The target was a DinB family protein from Bacillaceae.

Target sequence: MQAKSNSSIFTTSLLQALCHKTELAEYFLRKHKINPEDEWISTASMVDCLFHVEEKVGSSTLKRIGANIAHAAPAPAPIKGSFYEFLEVDLNDIYKMNHQQLNAGFSVLPVKGNYLVDLNNNPYPITFNRGLIAGFSFKHQALHNIFEVDKDRIMVERVI

Starting minibinder sequence: NDLDDDDMAKVKKLFEELKKLTPGLGPKMTRKGKHKVEFSLSGGKSFTYDLKKHTFQNKEALVEFVEKLDKSARTLLVKIVHILDQIDVDDN

The predicted pose of the binder on its target:
């Protein structure tokens, strides 16, 4: 069985990040054989689409897509507790709910009152994941410095 | 790009609302060149959001700033930062 990603909000999030340039969004979806009516799409197709968007439009667009997905995503349960409880537990639960036949996710390690998010087993571009984490931080009414440490790791540095 | 200008207009509008919610605190927001937005309260130290790195500078001043805000004002600040986080500043 091929890995699948939930795409229920992906098409809308992509269109929003492209400033509602419908033809451009449709180009990327068509190029990667993504049907916007499908609930589940190939994870490889979504990953390839995201890298292609990053190449042609820029890394900040991927950050916007991730943040838009976080904003639109229903929580697996009501958002409760601190953002740190979310990072440690709920983020992976949301990841699992939105994937099929994929045993990868986020590895979150506390580091001196901050959090290191390891993406080695996460197939999506790091700038997309950075945007997703920031989006959830804002949903929790939390402010953090969120930055890429290297190609595979994101630091979430506490501010409030 | 054109998104940055629209987003900054939204930020300015939300900051005017923040000023209305904080009449005794005198909050200020100033664009510092291309890459930084500086925040302060009257008589307080400033902190900066870096639009290129998307990180805060002088976090102690940010904490002091936030501690003086009620829930509604904090919510507006978070909305402002959310928009700032999505701004893409070119070096042009």
């Amino acid at each position: 069985m091929q890995a699948k990603s939930n795409s229920s909000i992906f098409t809308t999030s992509l269109l929003q990040a492209l400033c509602h340039k419908t033809e451009l969004a449709e180009y990327f979806l068509r190029k990667h054989k993504i049907n916007p009516e499908d609930e589940w799409i190939s994870t490889a197709s979504m990953v390839d689409c995201l890298f292609h968007v990053e190449e042609k439009v820029g890394s900040s667009t991927l950050k916007r897509i991730g943040a838009n997905i976080a904003h639109a995503a229903p929580a697996p349960a009501p958002i409760k507790g601190s953002f740190y409880e979310f990072l440690e537990v709920d983020l992976n639960d949301i990841y699992k709910m939105n994937h099929q036949q994929l045993n990868a996710g986020f590895s979150v390690l506390p580091v001196k009152g901050n959090y290191l998010v390891d993406l080695n087993n996460n197939p999506y571009p790091i700038t997309f994941n950075r945007g997703l984490i920031a989006g959830f931080s804002f949903k929790h009414q939390a402010l953090h410095n969120i930055f890429e440490v290297d190609k595979d790791r994101i630091m979430v540095e506490r501010v409030i | 790009n054109d998104l940055d200008d629209d987003d900054m207009a939204k930020v300015k509008k939300l900051f005017e609302e923040l000023k209305k919610l904080t009449p005794g605190l005198g909050p200020k927001m100033t664009r510092k060149g291309k890459h930084k937005v500086e925040f302060s309260l009257s008589g307080g130290k400033s902190f900066t959001y870096d639009l290129k790195k998307h990180t805060f500078q002088n976090k102690e001043a940010l904490v002091e700033f936030v501690e003086k805000l009620d829930k509604s004002a904090r919510t507006l600040l978070v909305k402002i930062v959310h928009i700032l986080d999505q701004i893409d500043v070119d070096d042009n």

All structures and binding outcomes described here were computed, not measured.

## Mutant 1

The binder substitutions were Leu3 to Gln, Leu62 to Asn, Asp85 to Ala and Gln86 to Lys. Leu3 had rested on target Cys19, and Leu62 on target Val159. Asp85 had contacted target Lys63 and Phe138 and formed a salt bridge with Arg130, while Gln86 had lain against target Arg64.

The mutant was predicted to bind far less tightly than the parent, here the starting design, and was dropped. No reliable bound structure emerged. Losing hydrophobic packing and a salt bridge together may have been responsible.

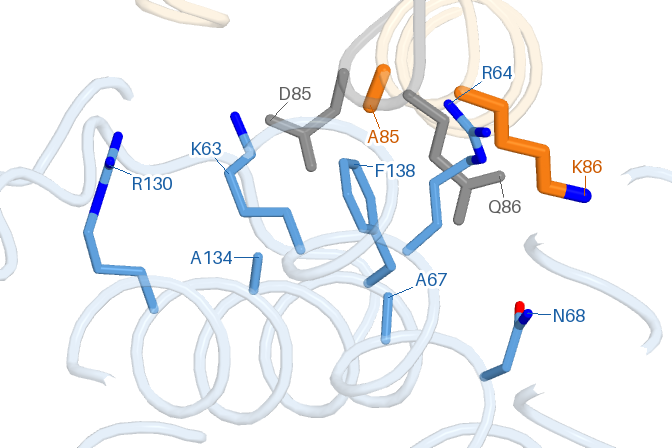
Asp85 to Ala and Gln86 to Lys near target Lys63, Arg64, Arg130 and Phe138, with old side chains gray, new ones orange and target residues blue. In every panel, a dashed line is a polar contact in that particular model; a bond that most other predictions lack is treated as absent in the text.

## Mutant 2

His82, which lay against target Phe138 from the binder's third helix, was changed to Leu.

The predicted binding outlook was negative, and His82 stayed. Leu still touched target Phe138, but binder Val81 and Asp85 lost that contact while Lys79 gained it. The branched side chain may have seated the helix less well, despite new polar contacts elsewhere.

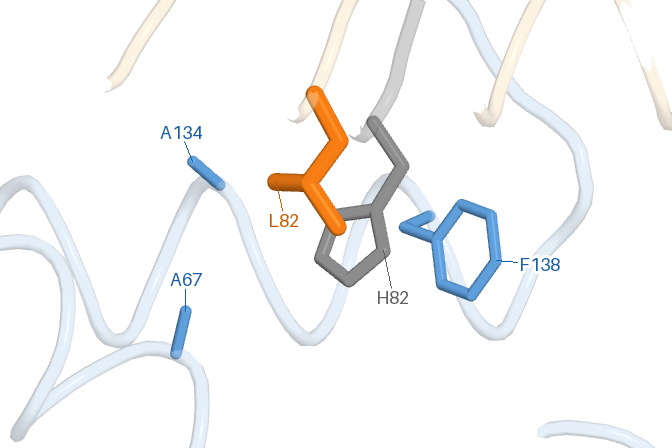
His82 to Leu beside target Ala67, Ala134 and Phe138.

## Mutant 3

Leu62, in the binder's second helix and in contact with target Val159, was changed to Val.

Against the parent, a large predicted advantage went to the mutant, which became the new parent. Val touched the same target residue, so the contacts did not explain the gain. Possibly the shorter hydrophobic side chain let the helix settle more comfortably against the target strand.

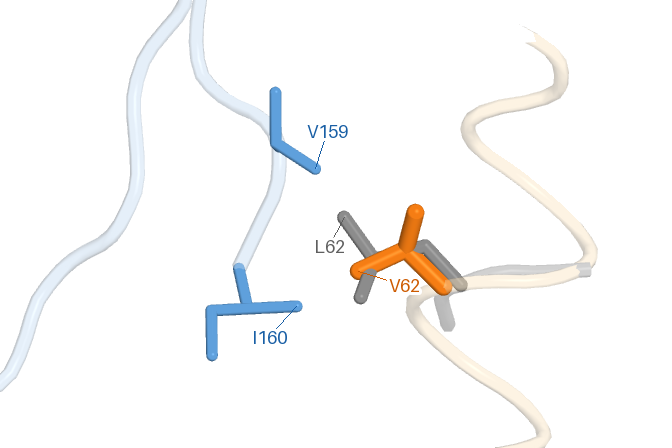
Leu62 to Val beside target Val159 and Ile160.

## Mutant 4

Leu3, which rested on target Cys19 from the binder's first helix, was changed to Met.

The mutant behaved in the model as a binder about equivalent to the parent and was not kept. Met also lay against target Cys19, suggesting that either hydrophobic side chain could serve this contact.

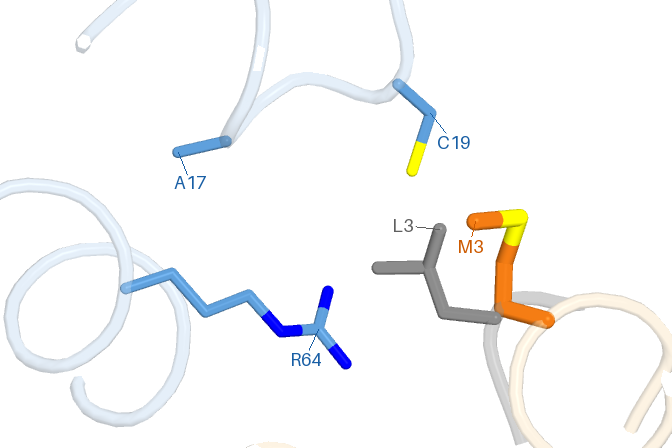
Leu3 to Met near target Ala17, Cys19 and Arg64.

## Mutant 5

The substitutions were Lys59 to Gln, Val66 to Ile, Asp85 to Thr and Gln86 to Asn. Lys59 and Asp85 had formed salt bridges with target Glu157 and Arg130, respectively. Val66 had touched target Ile160, and Gln86 target Arg64.

The complex was predicted to be far weaker than the parent's, and the mutant was discarded. As with mutant 1, no dependable binding geometry was found. Both had lost Asp85, but both carried other changes that could have done the damage.

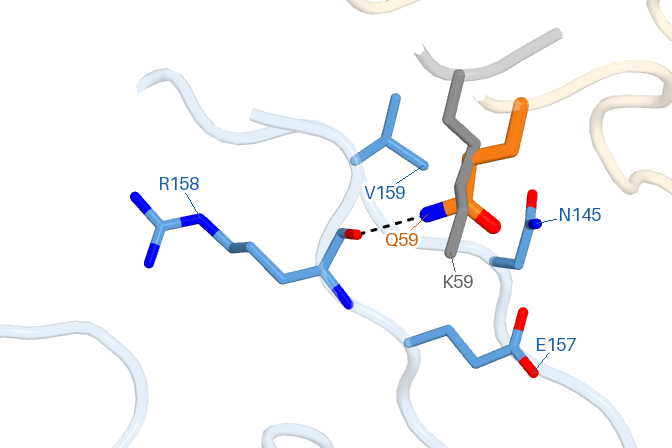
Lys59 to Gln near target Asn145, Glu157, Arg158 and Val159.

## Mutant 6

Asp2 was changed to Lys and Leu3 to Gln. Asp2 had made no lasting target contact, and Leu3 had touched target Cys19.

The computed outlook for binding was positive, and both substitutions were carried forward. Both new residues lay against target His20, and Gln3 also hydrogen-bonded to it and reached target Arg64. Binder Asp7 gained a salt bridge with that arginine. The pair probably suited this polar patch, though their contributions could not be separated.

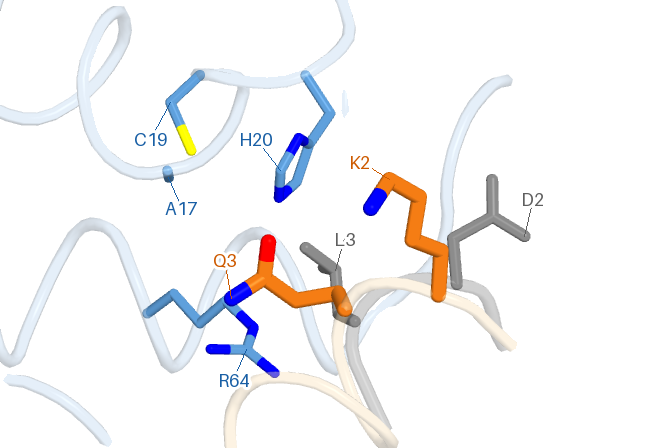
Leu3 to Gln and Asp2 to Lys near target Cys19, His20 and Arg64.

## Mutant 7

Thr55, in the binder's fourth strand and touching target Asn145, was changed to Ile.

Mutant and parent roughly tied in predicted binding, so Thr55 remained. Ile kept the contact. Both side chains branch at the beta carbon and suit a strand, so shape may have mattered more than the hydroxyl.

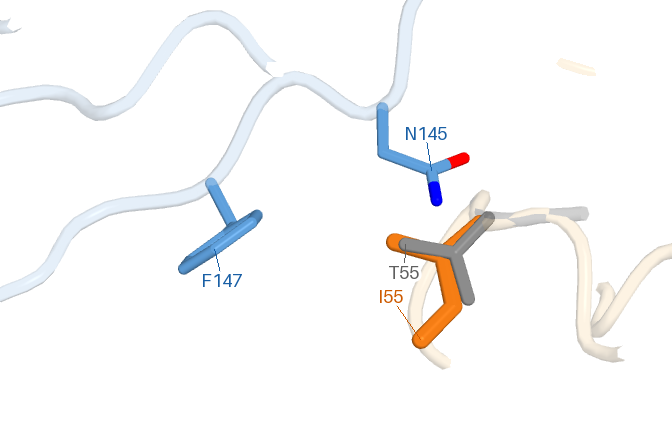
Thr55 to Ile beside target Asn145 and Phe147.

## Mutant 8

The substitutions were Val66 to Ile, Thr75 to Tyr, His82 to Gly and Asp85 to Tyr. Val66 had touched target Ile160, Thr75 had grazed target Gln141, and His82 had rested on target Phe138. Asp85 had contacted target Lys63, Arg130 and Phe138.

The mutant was modelled as a binder roughly equal to the parent and was not adopted. Ile66 stayed on target Ile160, Tyr75 settled against target Gln141, and Gly82 nearly lost target Phe138. Tyr85 gave up the salt bridge but spread over target Lys63, Ala67, Gly131, Ala134 and Phe138. Its ring may have compensated for the missing histidine and charge. Asp85 was evidently replaceable in this setting.

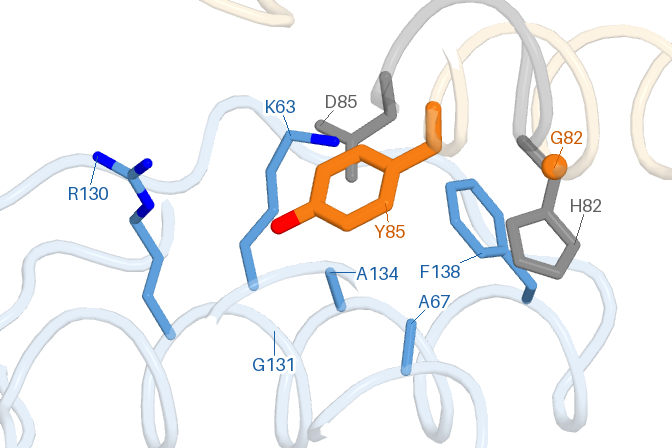
Asp85 to Tyr and His82 to Gly near target Lys63, Ala67, Arg130, Ala134 and Phe138.

## Mutant 9

Asp7 was changed to Glu and Val78 to Leu. Asp7 had paired with target Arg64, and Val78 had sat against target Phe138, Gln141 and Leu143.

The mutant was expected to bind much less tightly than the parent and was rejected. Glu7 lost the salt bridge, and binder Gln3 lost its hydrogen bond to target His20. Leu78 kept the same neighbours. Both substitutions preserved chemistry but added length, so a misplaced charge or crowding could have been the cause.

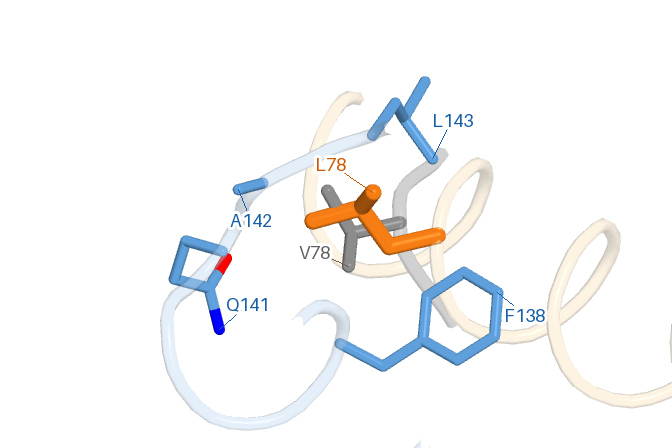
Val78 to Leu beside target Phe138, Gln141 and Leu143.

## Mutant 10

Gln86, in the third helix, was changed to Met. It had lain against target Arg64, with a hydrogen bond involving the backbone.

The binding forecast was favorable, and this mutant became the parent. Met kept that bond and extended its packing to target Lys63 and Ala67. A flexible nonpolar chain probably suited the alanine and the hydrocarbon stems of the lysine and arginine. Nearby, binder His82 gained a hydrogen bond to target His71, although Val81 and Asp85 slipped off target Phe138.

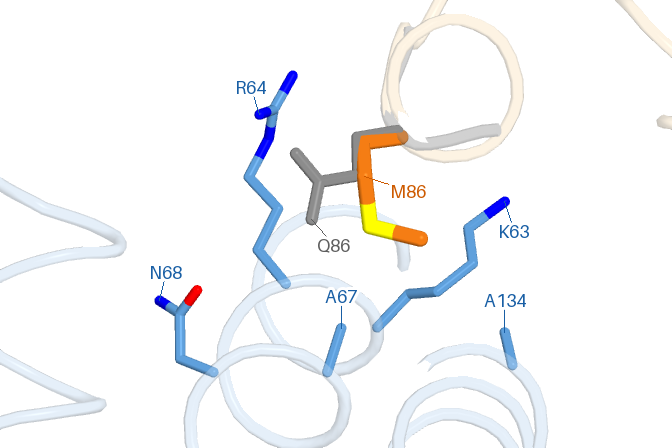
Gln86 to Met beside target Lys63, Arg64 and Ala67.

## Mutant 11

The substitutions were Gln3 to Tyr, Thr55 to Gln, His82 to Phe and Met86 to Asp. On the target, Gln3 had touched His20 and Arg64, and Thr55 had touched Asn145. His82 had hydrogen-bonded to target His71, and Met86 had covered target Lys63, Arg64 and Ala67.

The predicted advantage went to the parent by a wide margin, and it was retained. Asp86 formed a salt bridge with target Arg64 but lost the broader packing, and Phe82 could not keep the hydrogen bond. Gln55 added target Phe147, while Tyr3 shifted to target Cys19 and neighbouring binder residues lost their contacts. The losses together probably outweighed the new charge pair.

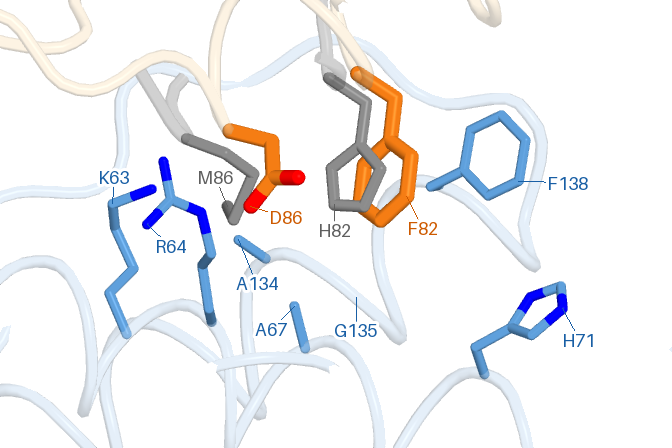
His82 to Phe and Met86 to Asp near target Arg64, Ala67, His71 and Phe138.

## Mutant 12

The substitutions were Gly26 to Lys, Val81 to Ile, Ile87 to Met and Asp91 to Gly. Val81 had rested on target Leu143, and Ile87 had brushed target Arg64. The other two sat in loops without persistent target contacts.

The mutant behaved as an improved binder in the prediction, and all four substitutions were kept. Their contacts were essentially unchanged, but binder Asn92 gained backbone hydrogen bonding with target Ser60, while Lys2 and Asp6 let go of target His20. Gly91 may have freed the tail, or Ile81 may have fitted more snugly, but neither was tested alone.

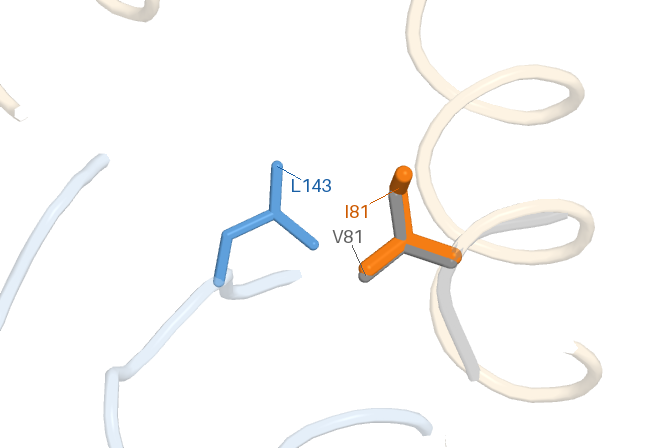
Val81 to Ile beside target Leu143.

## Mutant 13

The substitutions were Lys59 to Glu, Ile81 to Tyr, Asp88 to Gln and Asn92 to Leu. Lys59 had touched target Val159, and Ile81 target Leu143. Asp88 and Asn92 had both hydrogen-bonded to target Ser60.

The modelled complex was much weaker than the parent's, and the mutant was set aside. The hydrogen bonds to target Ser60 disappeared, and Glu59 only skimmed target Val159. Tyr81 stayed on target Leu143 and bonded to the backbone of target His144. Loosening the tail was a plausible cause, as was the bulk of Tyr81.

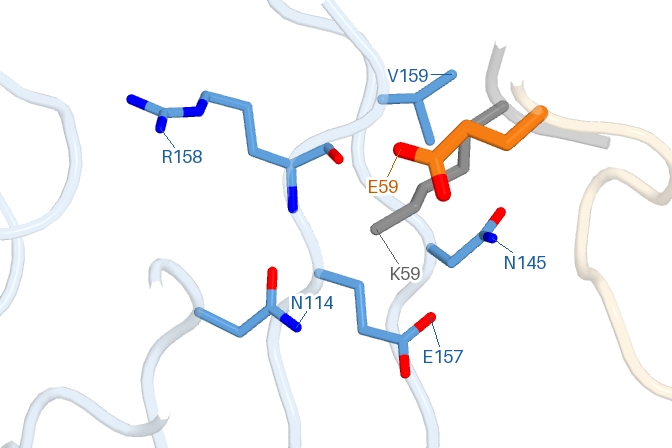
Lys59 to Glu near target Asn145, Glu157 and Val159.

## Mutant 14

Lys59, which lay against target Val159 from the second helix, was changed to Asp.

The predicted outlook was about neutral, and Lys59 stayed. Asp kept that contact and hydrogen-bonded to target Asn145, perhaps offsetting repulsion from nearby target Glu157. A negative charge here was therefore unlikely to explain mutant 13 by itself.

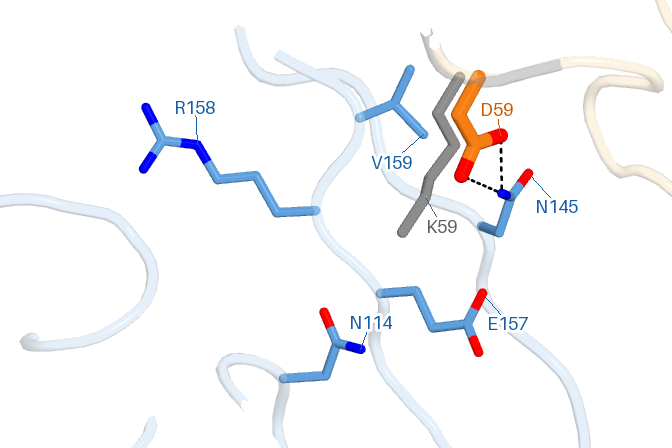
Lys59 to Asp near target Asn145, Glu157 and Val159.

## Mutant 15

The substitutions were Phe56 to His, Lys59 to Arg, Met86 to Phe and Met87 to Asn. Phe56 had rested on target Leu143 and Val159, with a backbone hydrogen bond to target Asn145. Lys59 had touched target Val159, Met86 had covered target Lys63, Arg64 and Ala67, and Met87 had grazed that arginine.

The computed comparison strongly favored the parent, which was kept. His56 and Arg59 added hydrogen bonds, but His56 lost target Leu143. Phe86 kept the packing without the bond to target Arg64, Asn87 made no stable contact, and binder Asp88 left target Ser60. The added polar bonds apparently could not repay these losses.

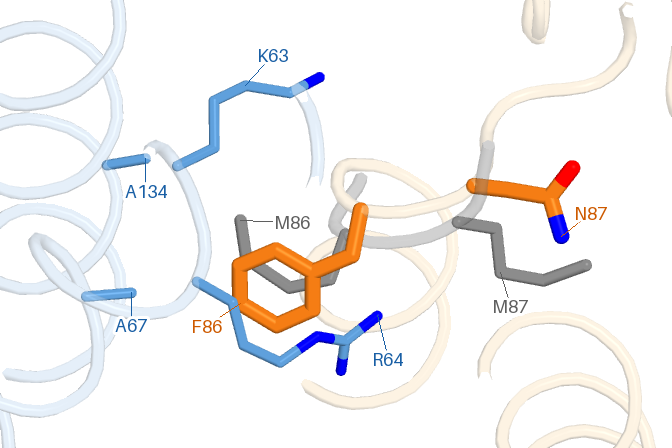
Met86 to Phe and Met87 to Asn near target Lys63, Arg64 and Ala67.

## Mutant 16

His54, in the fourth strand, was changed to Phe. It had made only glancing contact with target Lys63, Arg130 and Ile146.

The mutant was predicted to bind about as well as the parent and was not kept. Phe was equally peripheral, which probably explained the indifference.

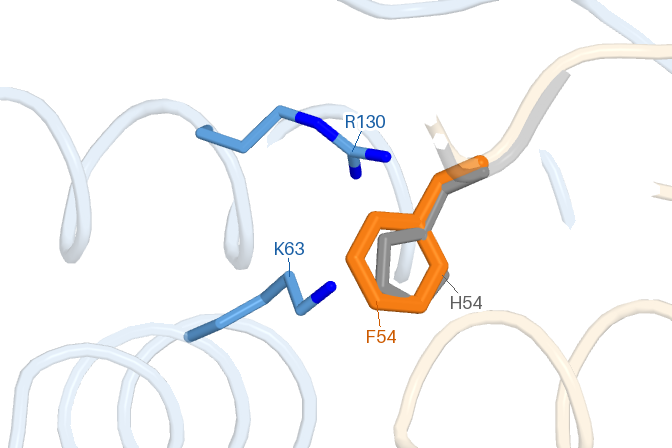
His54 to Phe near target Lys63 and Arg130.

## The final design

Mutant 12 was the best overall, with a confidently modelled interface and far better predicted binding than the start. It differed from the starting design at Lys2, Gln3, Lys26, Val62, Ile81, Met86, Met87 and Gly91.

Final sequence: NKQDDDDMAKVKKLFEELKKLTPGLKPKMTRKGKHKVEFSLSGGKSFTYDLKKHTFQNKEAVVEFVEKLDKSARTLLVKIIHILDMMDVDGN

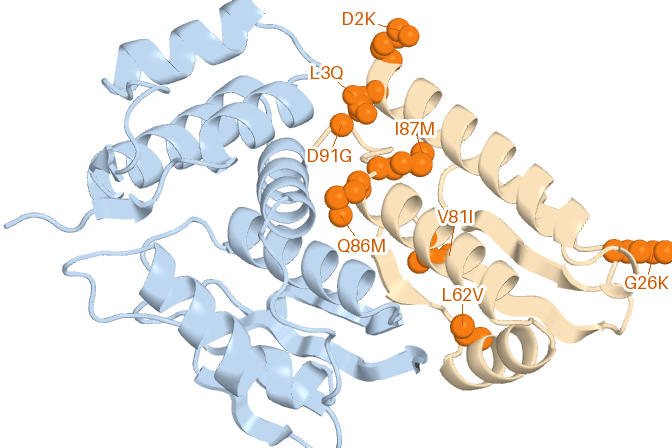
The final complex, with the target pale blue, the binder pale orange and side chains that differ from the start as orange spheres.

## What the target wanted

The predictions favored hydrophobic side chains of well-matched size along the target's strands: binder Phe56 on Leu143 and Val159, Val62 on Val159, Val66 on Ile160, and Val78 and Ile81 on Leu143. On the target's helices, they favored flexible, nonpolar binder Met86 across Lys63, Arg64 and Ala67, and binder His82 against Phe138 and His71. Val62 and Met86 had the clearest support, since each improved predicted binding alone.

Polar contacts completed the modelled interface. Binder Asp85 paired with target Lys63 and Arg130, Gln3 and Asp7 met target Arg64, and Asp88 and Asn92 held target Ser60. Binder positions 54, 55 and 59 tolerated the single substitutions tried.

The predictions argued against Leu at binder position 82. Less certainly, because the changes came in groups, they discouraged lengthening both Asp7 and Val78, stripping the tail's hydrogen bonds, and trading the packing of Phe56 or Met86 for extra polar contacts.